The starting design is a 72-residue minibinder that lays two helices against its target, an MmcQ/YjbR family DNA-binding protein from Actinomycetes. All structures and binding changes here are computed rather than measured, and reflect how a predictive model rates each variant's interface.

Target sequence: MARARKARESDIDEIALALPRVSKVPGWGGLPSYQVSRKFFVGYRSPRPDAVDAATGERLTDVLVFRVPDEGDKLALVQGDGPWFTTDHFNGYNAVLLRLAHLGELTRDELAEVIVDAWRSQAPKTVVKTWEAERGK

Starting binder sequence: LEELIQQLFEMFAQTEDALGEADEGAADENETEGGRRRREAMLAMLEARRQRLRQLIEEYEEMALAMQAAQQ

A model of the two together, with the target as the first chain:
Amino acid sequence: MARARKARESDIDEIALALPRVSKVPGWGGLPSYQVSRKFFVGYRSPRPDAVDAATGERLTDVLVFRVPDEGDKLALVQGDGPWFTTDHFNGYNAVLLRLAHLGELTRDELAEVIVDAWRSQAPKTVVKTWEAERGK
Amino acid sequence: LEELIQQLFEMFAQTEDALGEADEGAADENETEGGRRRREAMLAMLEARRQRLRQLIEEYEEMALAMQAAQQ
Repeated sequence: MARARKARESDIDEIALALPRVSKVPGWGGLPSYQVSRKFFVGYRSPRPDAVDAATGERLTDVLVFRVPDEGDKLALVQGDGPWFTTDHFNGYNAVLLRLAHLGELTRDELAEVIVDAWRSQAPKTVVKTWEAERGK
Repeated sequence: LEELIQQLFEMFAQTEDALGEADEGAADENETEGGRRRREAMLAMLEARRQRLRQLIEEYEEMALAMQAAQQ
């Protein structure tokens, strides 16, 4: 069986911009974010006090935020074996965090699944229905 | 203070939901010129609210850190 390749940062841009109605715009801290019909679904986060390196206490500089459909999906990612995490500041907000330093722990296909789910959760239902019908043939 | 940060994230999500709904009006072929102007004004107001909510969240995050340090 062919082995799925590891995810890399350029995959985020490629996957997100291939989805309908997506634009790349400034978001948190003016850093790049991806929106569908003006709703954020993936984006870079500036260094913040709730996300620090446990060993050094320094703020993480490579954090991304991904919207998730609901709390169940959030917990599945955070409690799984992957590199997804959250902080207390995100309690009650359906999103998960990922460090770029750990992105290679995911395959491209695993990353794509999370990005598509984030987009689906924020996109207009008619846009999603059309896109899924095309995939389902 | 953490509760306030969490409430601000909820308000942020609600503002984004409103942005999405207002943005969908662009697909209405029957929208009048006046309707378009009102929708565009609403989008601008909601974008400004989202920006202010981002700023507040960031300010409260720093405040929470400063309060922790003061308690030690």

Helix 1 of the binder begins beside a helical stretch of the target, D88 to F90. Its I5, F9, F12 and A13 cover a largely aromatic surface formed by target W28, H89, F90 and Y93. Farther along, binder E16, D17 and D23 pair with target R67, K39 and R38, respectively. Helix 2 runs back past target R38 and W28, and brings binder E61 and E62 to a basic patch made of target R45, R48 and R59.

## Trial 1: Q6N and R50V

The variant assessed here carries Q6N and R50V, and its predicted binding is far weaker than that of the starting design.

Binder Q6, in helix 1, hydrogen-bonds to the backbone of target D88 and rests against N91. Binder R50, in helix 2, hydrogen-bonds to the backbone of target R38. The variant cannot be placed reliably on the target. Asparagine may be too short to reach, and valine has no side-chain hydrogen-bond donor, but the two effects cannot be separated.

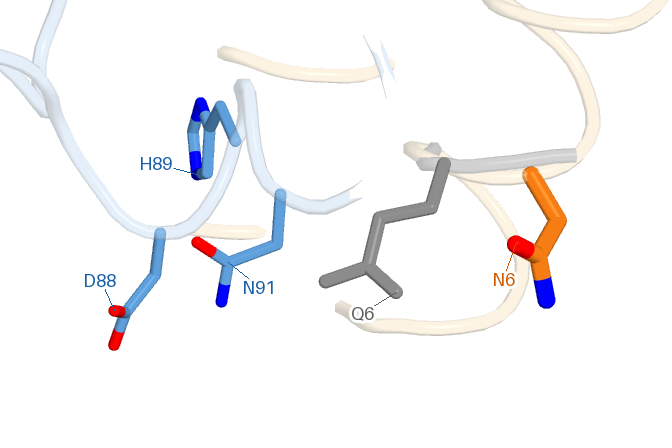
Q6N near target D88, H89 and N91, with the variant laid onto the earlier pose, the old side chain in gray, the new one in orange and target residues in blue. Only one of the repeated predictions is pictured each time, with dashes for its possible hydrogen bonds; only those that persist from model to model count as bonds in the text.

## Trial 2: E2L

If the binder takes E2L, its complex with the target is predicted to form much more readily.

At the start of helix 1, the glutamate hydrogen-bonds to target H89. Leucine gives up that bond and lies against both D88 and H89. Nonpolar packing plausibly suits this site better, and removing a negative charge near the acidic D88 may also help. The E2L variant becomes the best design so far.

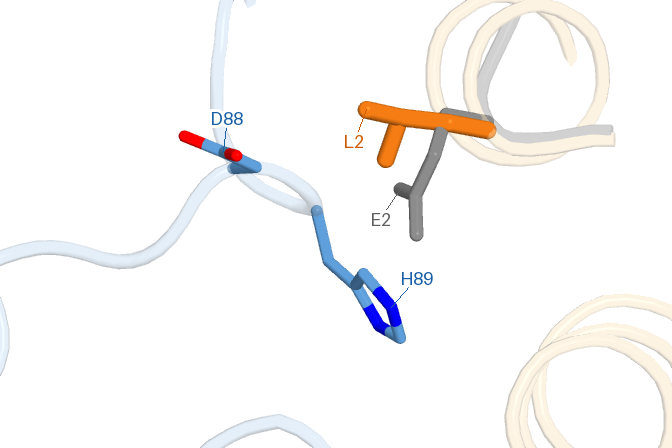
E2L beside target D88 and H89.

## Trial 3: E47D and E61Y

Once E47D and E61Y are in the sequence, predicted affinity is far lower than for the best design so far.

Both positions are in helix 2. Binder E47 forms a salt bridge with target R38. Binder E61 pairs with target R45 and R48, hydrogen-bonds to H89 and touches P49, although it also lies near the like-charged D50. No dependable bound arrangement emerges for the variant. Tyrosine removes the charge that complements the arginines, while aspartate keeps its charge but has less reach. Either could be responsible, and neither is kept.

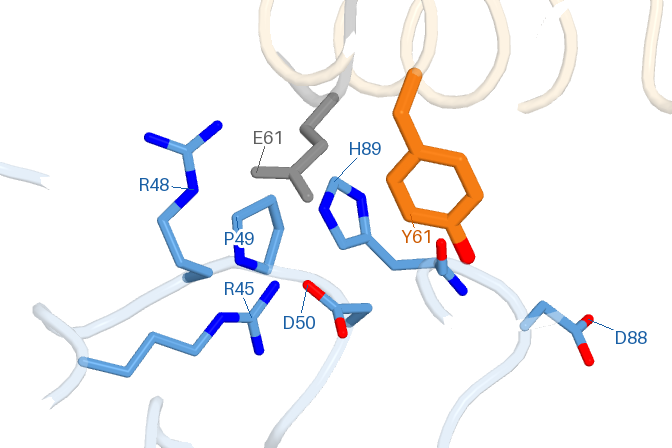
E61Y among target R45, R48, P49, D50 and H89.

## Trial 4: Q6V and A13W

With Q6V and A13W in place, modelled binding falls sharply.

In helix 1, valine loses the glutamine's contacts with target D88 and N91 and only grazes Y93. Tryptophan keeps the alanine's contact with target Y93 and extends to F40 and R67. Elsewhere, binder E58 gains a hydrogen bond to target S46, but binder L2, F9 and F12 lose their packing against D88, F90 and Y93, respectively. This suggests that helix 1 sits differently, so that new contacts come at the expense of existing ones. The pair is discarded.

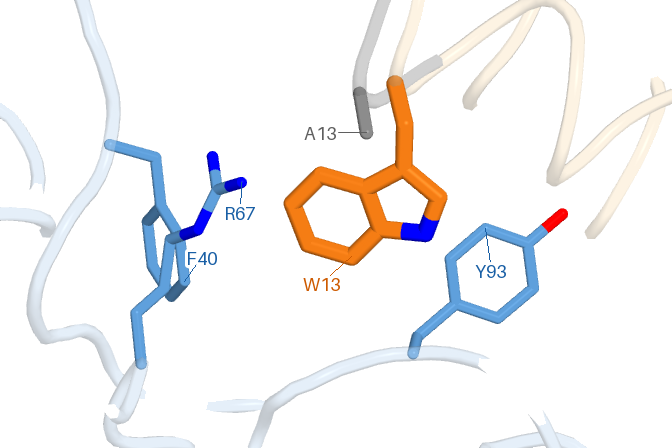
A13W with target F40, R67 and Y93.

## Trial 5: F12D and E47D

For F12D with E47D, the computed change in binding is a large decrease.

Binder F12, in helix 1, lies against target W28 and Y93, while binder E47 pairs with target R38. The variant's position on the target is uncertain. Putting a small, charged aspartate against aromatic rings is likely to be costly. However, E47D is also present in the loss of trial 3, so the blame cannot go to F12D alone. Both original residues stay.

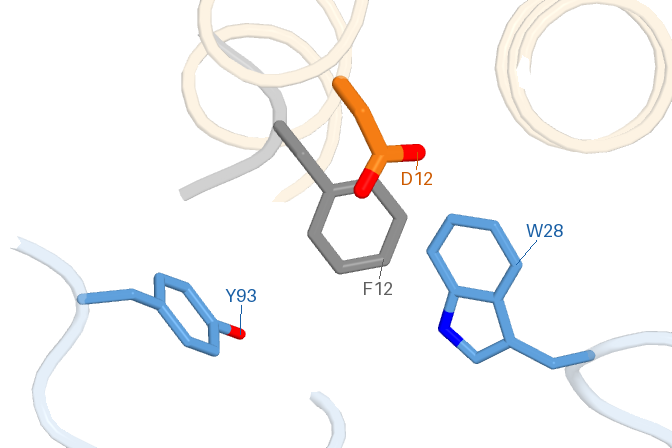
F12D next to target W28 and Y93.

## Trial 6: A13W

Given A13W alone, affinity for the target is expected to drop steeply.

The alanine's methyl group sits against target Y93, and with tryptophan there the model finds no convincing complex. This isolates one substitution from trial 4 and shows that it can cause a large predicted loss without Q6V. The likely reading of both trials is that an indole ring is too bulky to fit here without disturbing its neighbours. A13 is retained.

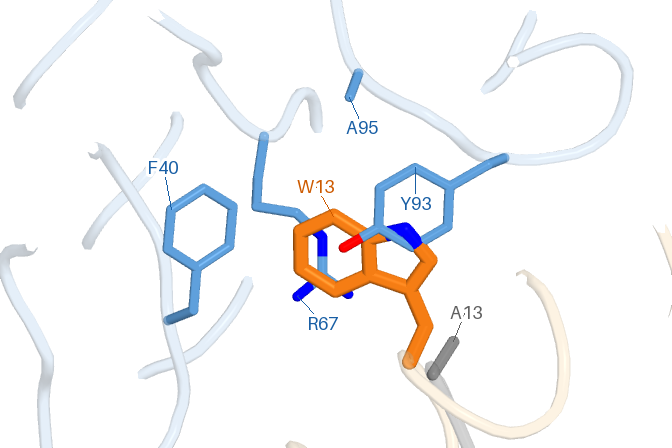
A13W superimposed on the earlier pose, with target F40, R67, Y93 and A95.

## Trial 7: F9S

The F9S variant is assessed next, and its predicted binding is much weaker than that of the best design so far.

Binder F9 projects from helix 1 into the cluster of target W28, H89, F90 and Y93. The serine variant has no well-defined placement. A short, polar side chain probably cannot replace the broad nonpolar surface that phenylalanine offers these rings, and the design keeps F9.

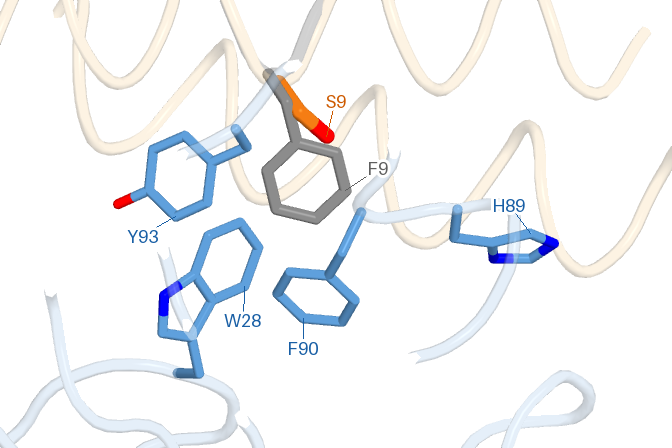
F9S laid onto the earlier pose, amid target W28, H89, F90 and Y93.

## Trial 8: E16W

If the binder undergoes E16W, the complex is predicted to form far less readily.

Binder E16, in helix 1, lies along target K39 and F40, hydrogen-bonds to the F40 backbone and makes a salt bridge with R67. The variant's structure is too uncertain to assign new contacts. Tryptophan adds bulk and lacks the carboxylate that serves both polar interactions, which plausibly explains the loss. It is not adopted.

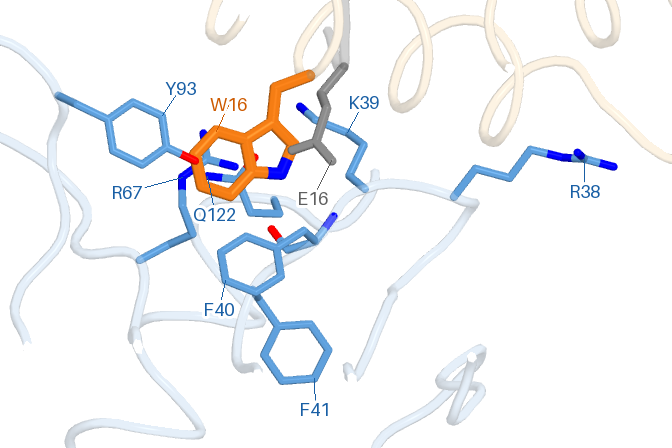
E16W overlaid on the earlier pose, near target K39, F40, R67 and Y93.

## Trial 9: E16Y

Once E16Y is introduced, computed affinity is much lower.

Tyrosine can hydrogen-bond, but its hydroxyl is neutral and sits at the end of a rigid ring. It seems unlikely to reproduce the glutamate's hold on target R67 and the F40 backbone, and the model settles on no reliable binding mode. The glutamate stays.

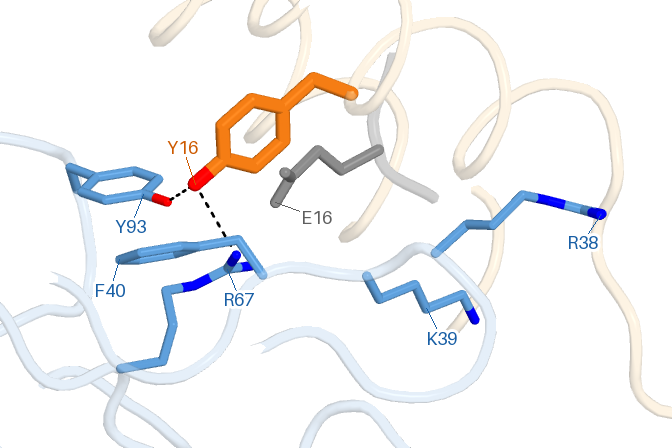
E16Y with target R38, K39, F40, R67 and Y93.

## Trial 10: A27D and L65A

With A27D and L65A in place, predicted binding rises.

Binder A27, in helix 1, has no consistent contact with the target, whereas aspartate forms a salt bridge with target R21. In helix 2, alanine at position 65 still touches target P49, as leucine does. The added charge pair is an attractive explanation, but the substitutions arrive together and neither can be credited alone. Both join E2L in the best design so far.

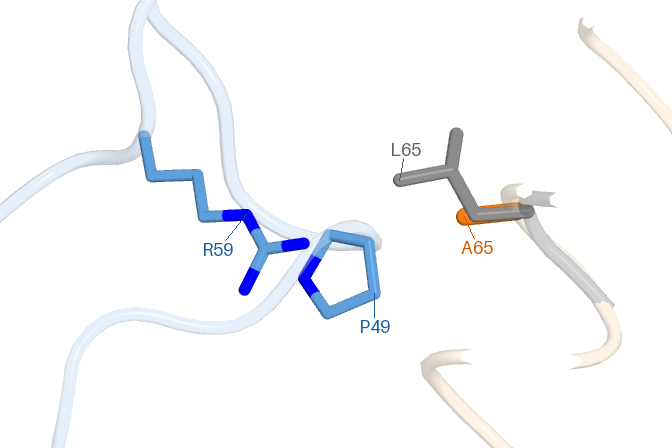
L65A beside target P49 and R59.

## Trial 11: E16K

For E16K, the predicted effect on binding is a steep decrease.

In the updated design, binder E16 still contacts target F40, bonds to its backbone and pairs with R67. The lysine variant cannot be positioned with confidence. Reversing the charge would put a cation beside R67 and remove a hydrogen-bond acceptor. Because lysine is flexible, this suggests that the earlier losses here involve more than aromatic bulk. E16K is dropped.

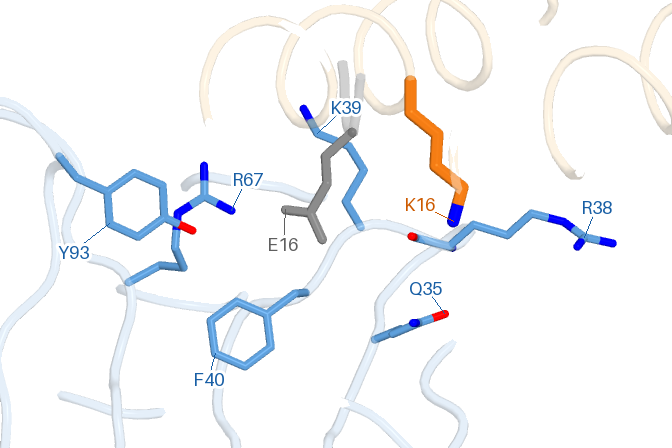
E16K placed on the earlier pose, near target Q35, K39, F40 and R67.

## Trial 12: L43Q

In the case of L43Q, affinity is expected to decrease greatly.

Binder L43, in helix 2, leans on target R38, and the glutamine variant yields no trustworthy complex. Arginine has a hydrocarbon stem as well as a charged tip. Leucine may help hold that stem while binder D23 and E47 engage the charge, a job for which polar glutamine is less suited. L43 remains.

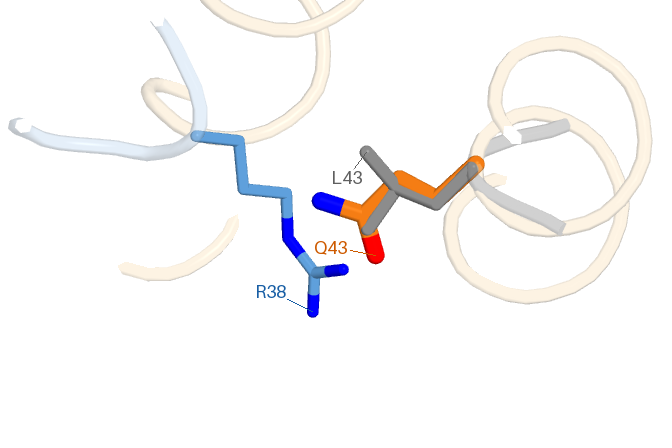
L43Q superimposed on the earlier pose, beside target R38.

## Trial 13: E16L and D23W

Here the variant combines E16L and D23W, and its modelled binding is far weaker than that of the best design so far.

Before the change, binder D23 in helix 1 forms salt bridges with target R21 and R38 and lies against S37, while binder E16 engages target F40 and R67. Afterwards, no clear bound structure is predicted. Both substitutions replace an acid with a hydrophobic residue along a basic surface, which probably spoils the charge match. Their separate effects are unknown, and neither is carried forward.

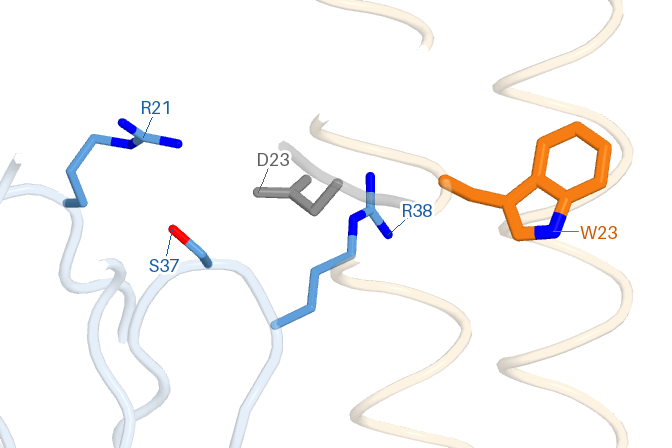
D23W laid onto the earlier pose, with target R21, S37 and R38.

## Trial 14: L2F

If the binder acquires L2F, the complex is expected to form much less readily.

Leucine contacts target D88 and H89, but phenylalanine retains only H89. Nearby, binder Q6 loses its hydrogen bond to the D88 backbone. Taken with trial 2, this suggests that shape matters as well as hydrophobicity: the larger, flat ring may keep this end of helix 1 from settling against D88. Leucine is kept.

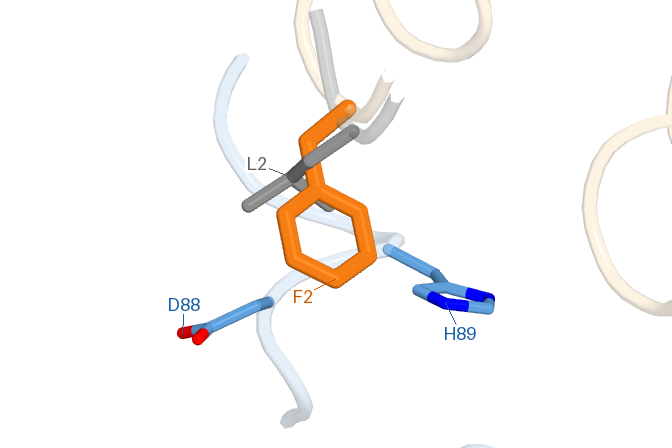
L2F next to target D88 and H89.

## Trial 15: L2I and F9K

Once L2I and F9K are in the sequence, predicted affinity is far lower.

Isoleucine makes no lasting contact where leucine meets target D88 and H89. Lysine merely brushes H89, where phenylalanine spans the target's aromatic cluster. Binder I5 also loses target H89, and binder Q6 loses D88 and N91, so the beginning of helix 1 appears to disengage. A cost for F9K would agree with trial 7, but isoleucine's different branching may contribute too. The pair is set aside.

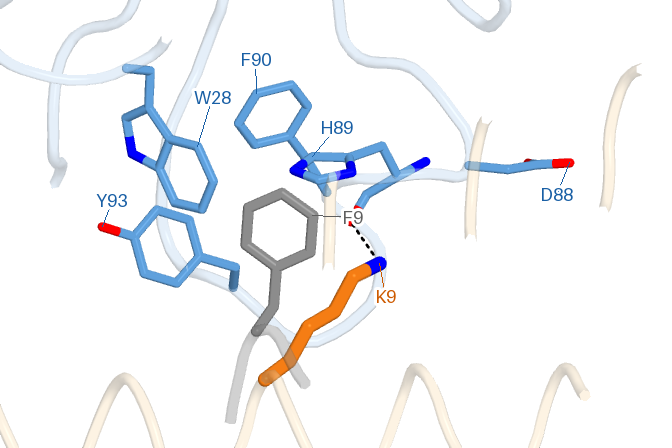
F9K with target W28, D88, H89, F90 and Y93.

## Trial 16: E16Y

With E16Y in place, now in a binder carrying D27 and A65, computed binding falls a long way.

As in trial 9, replacing the glutamate that engages target F40 and R67 leaves the binder without a dependable placement. The substitutions adopted since then apparently cannot make up for the missing carboxylate, and E16 is again retained.

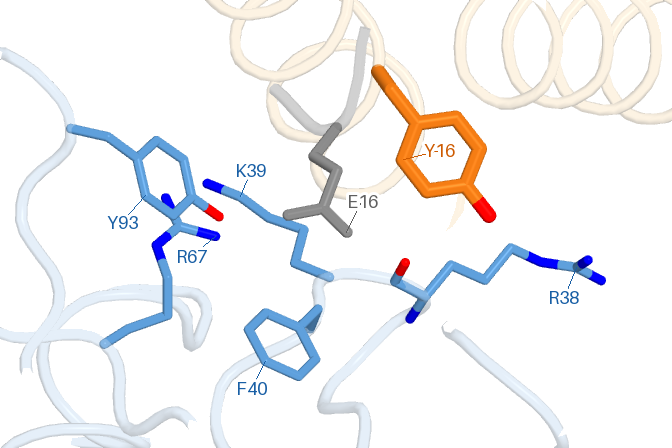
E16Y overlaid on the earlier pose, among target R38, K39, F40, R67 and Y93.

## Trial 17: R54M

For R54M, the predicted change in binding is an increase.

At this helix 2 position, arginine and methionine both lie against target G27 and W28, so the contacts alone do not explain the gain. Methionine may be a better nonpolar partner for the tryptophan, or it may help to remove a positive charge facing a generally basic surface. R54M is kept.

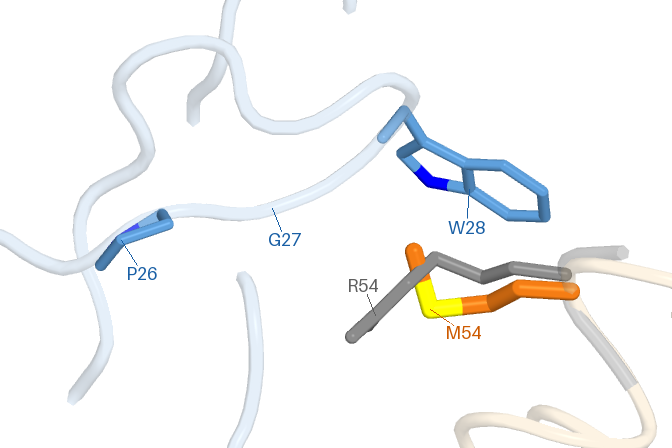
R54M beside target P26, G27 and W28.

## The resulting design and what the target favors

The best design overall carries E2L, A27D, R54M and L65A. Its predicted binding is far stronger than that of the starting design, and its interface is modelled with confidence.

Final binder sequence: LLELIQQLFEMFAQTEDALGEADEGADDENETEGGRRRREAMLAMLEARRQRLMQLIEEYEEMAAAMQAAQQ

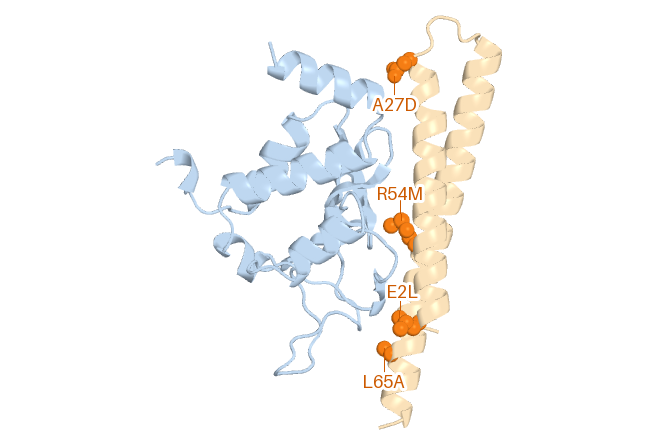
The whole final complex, with the target in pale blue, the binder in pale orange and the side chains that differ from the start as orange spheres.

Against the target's aromatic surface, the predictions favor nonpolar side chains of well-matched size. Single substitutions support leucine over glutamate or phenylalanine at binder position 2, phenylalanine over serine at 9, alanine over tryptophan at 13, and methionine over arginine at 54. They also favor a nonpolar leucine at 43, alongside target R38.

Against the target's basic residues, the predictions favor acids. The clearest case is binder E16, which meets target R67 and the F40 backbone and outperforms every replacement tried. Binder D23, D27, E47 and E61 fit the same pattern, although their evidence comes only from paired substitutions. That caution also applies to the aromatic F12, the small A65, and Q6 and R50, which reach the target's backbone.

The predictions thus favor a binder that combines snug nonpolar packing with well-placed negative charges, and that avoids bulky rings at positions 2 and 13, polar replacements at 9 and 43, and the loss or reversal of the charge at 16.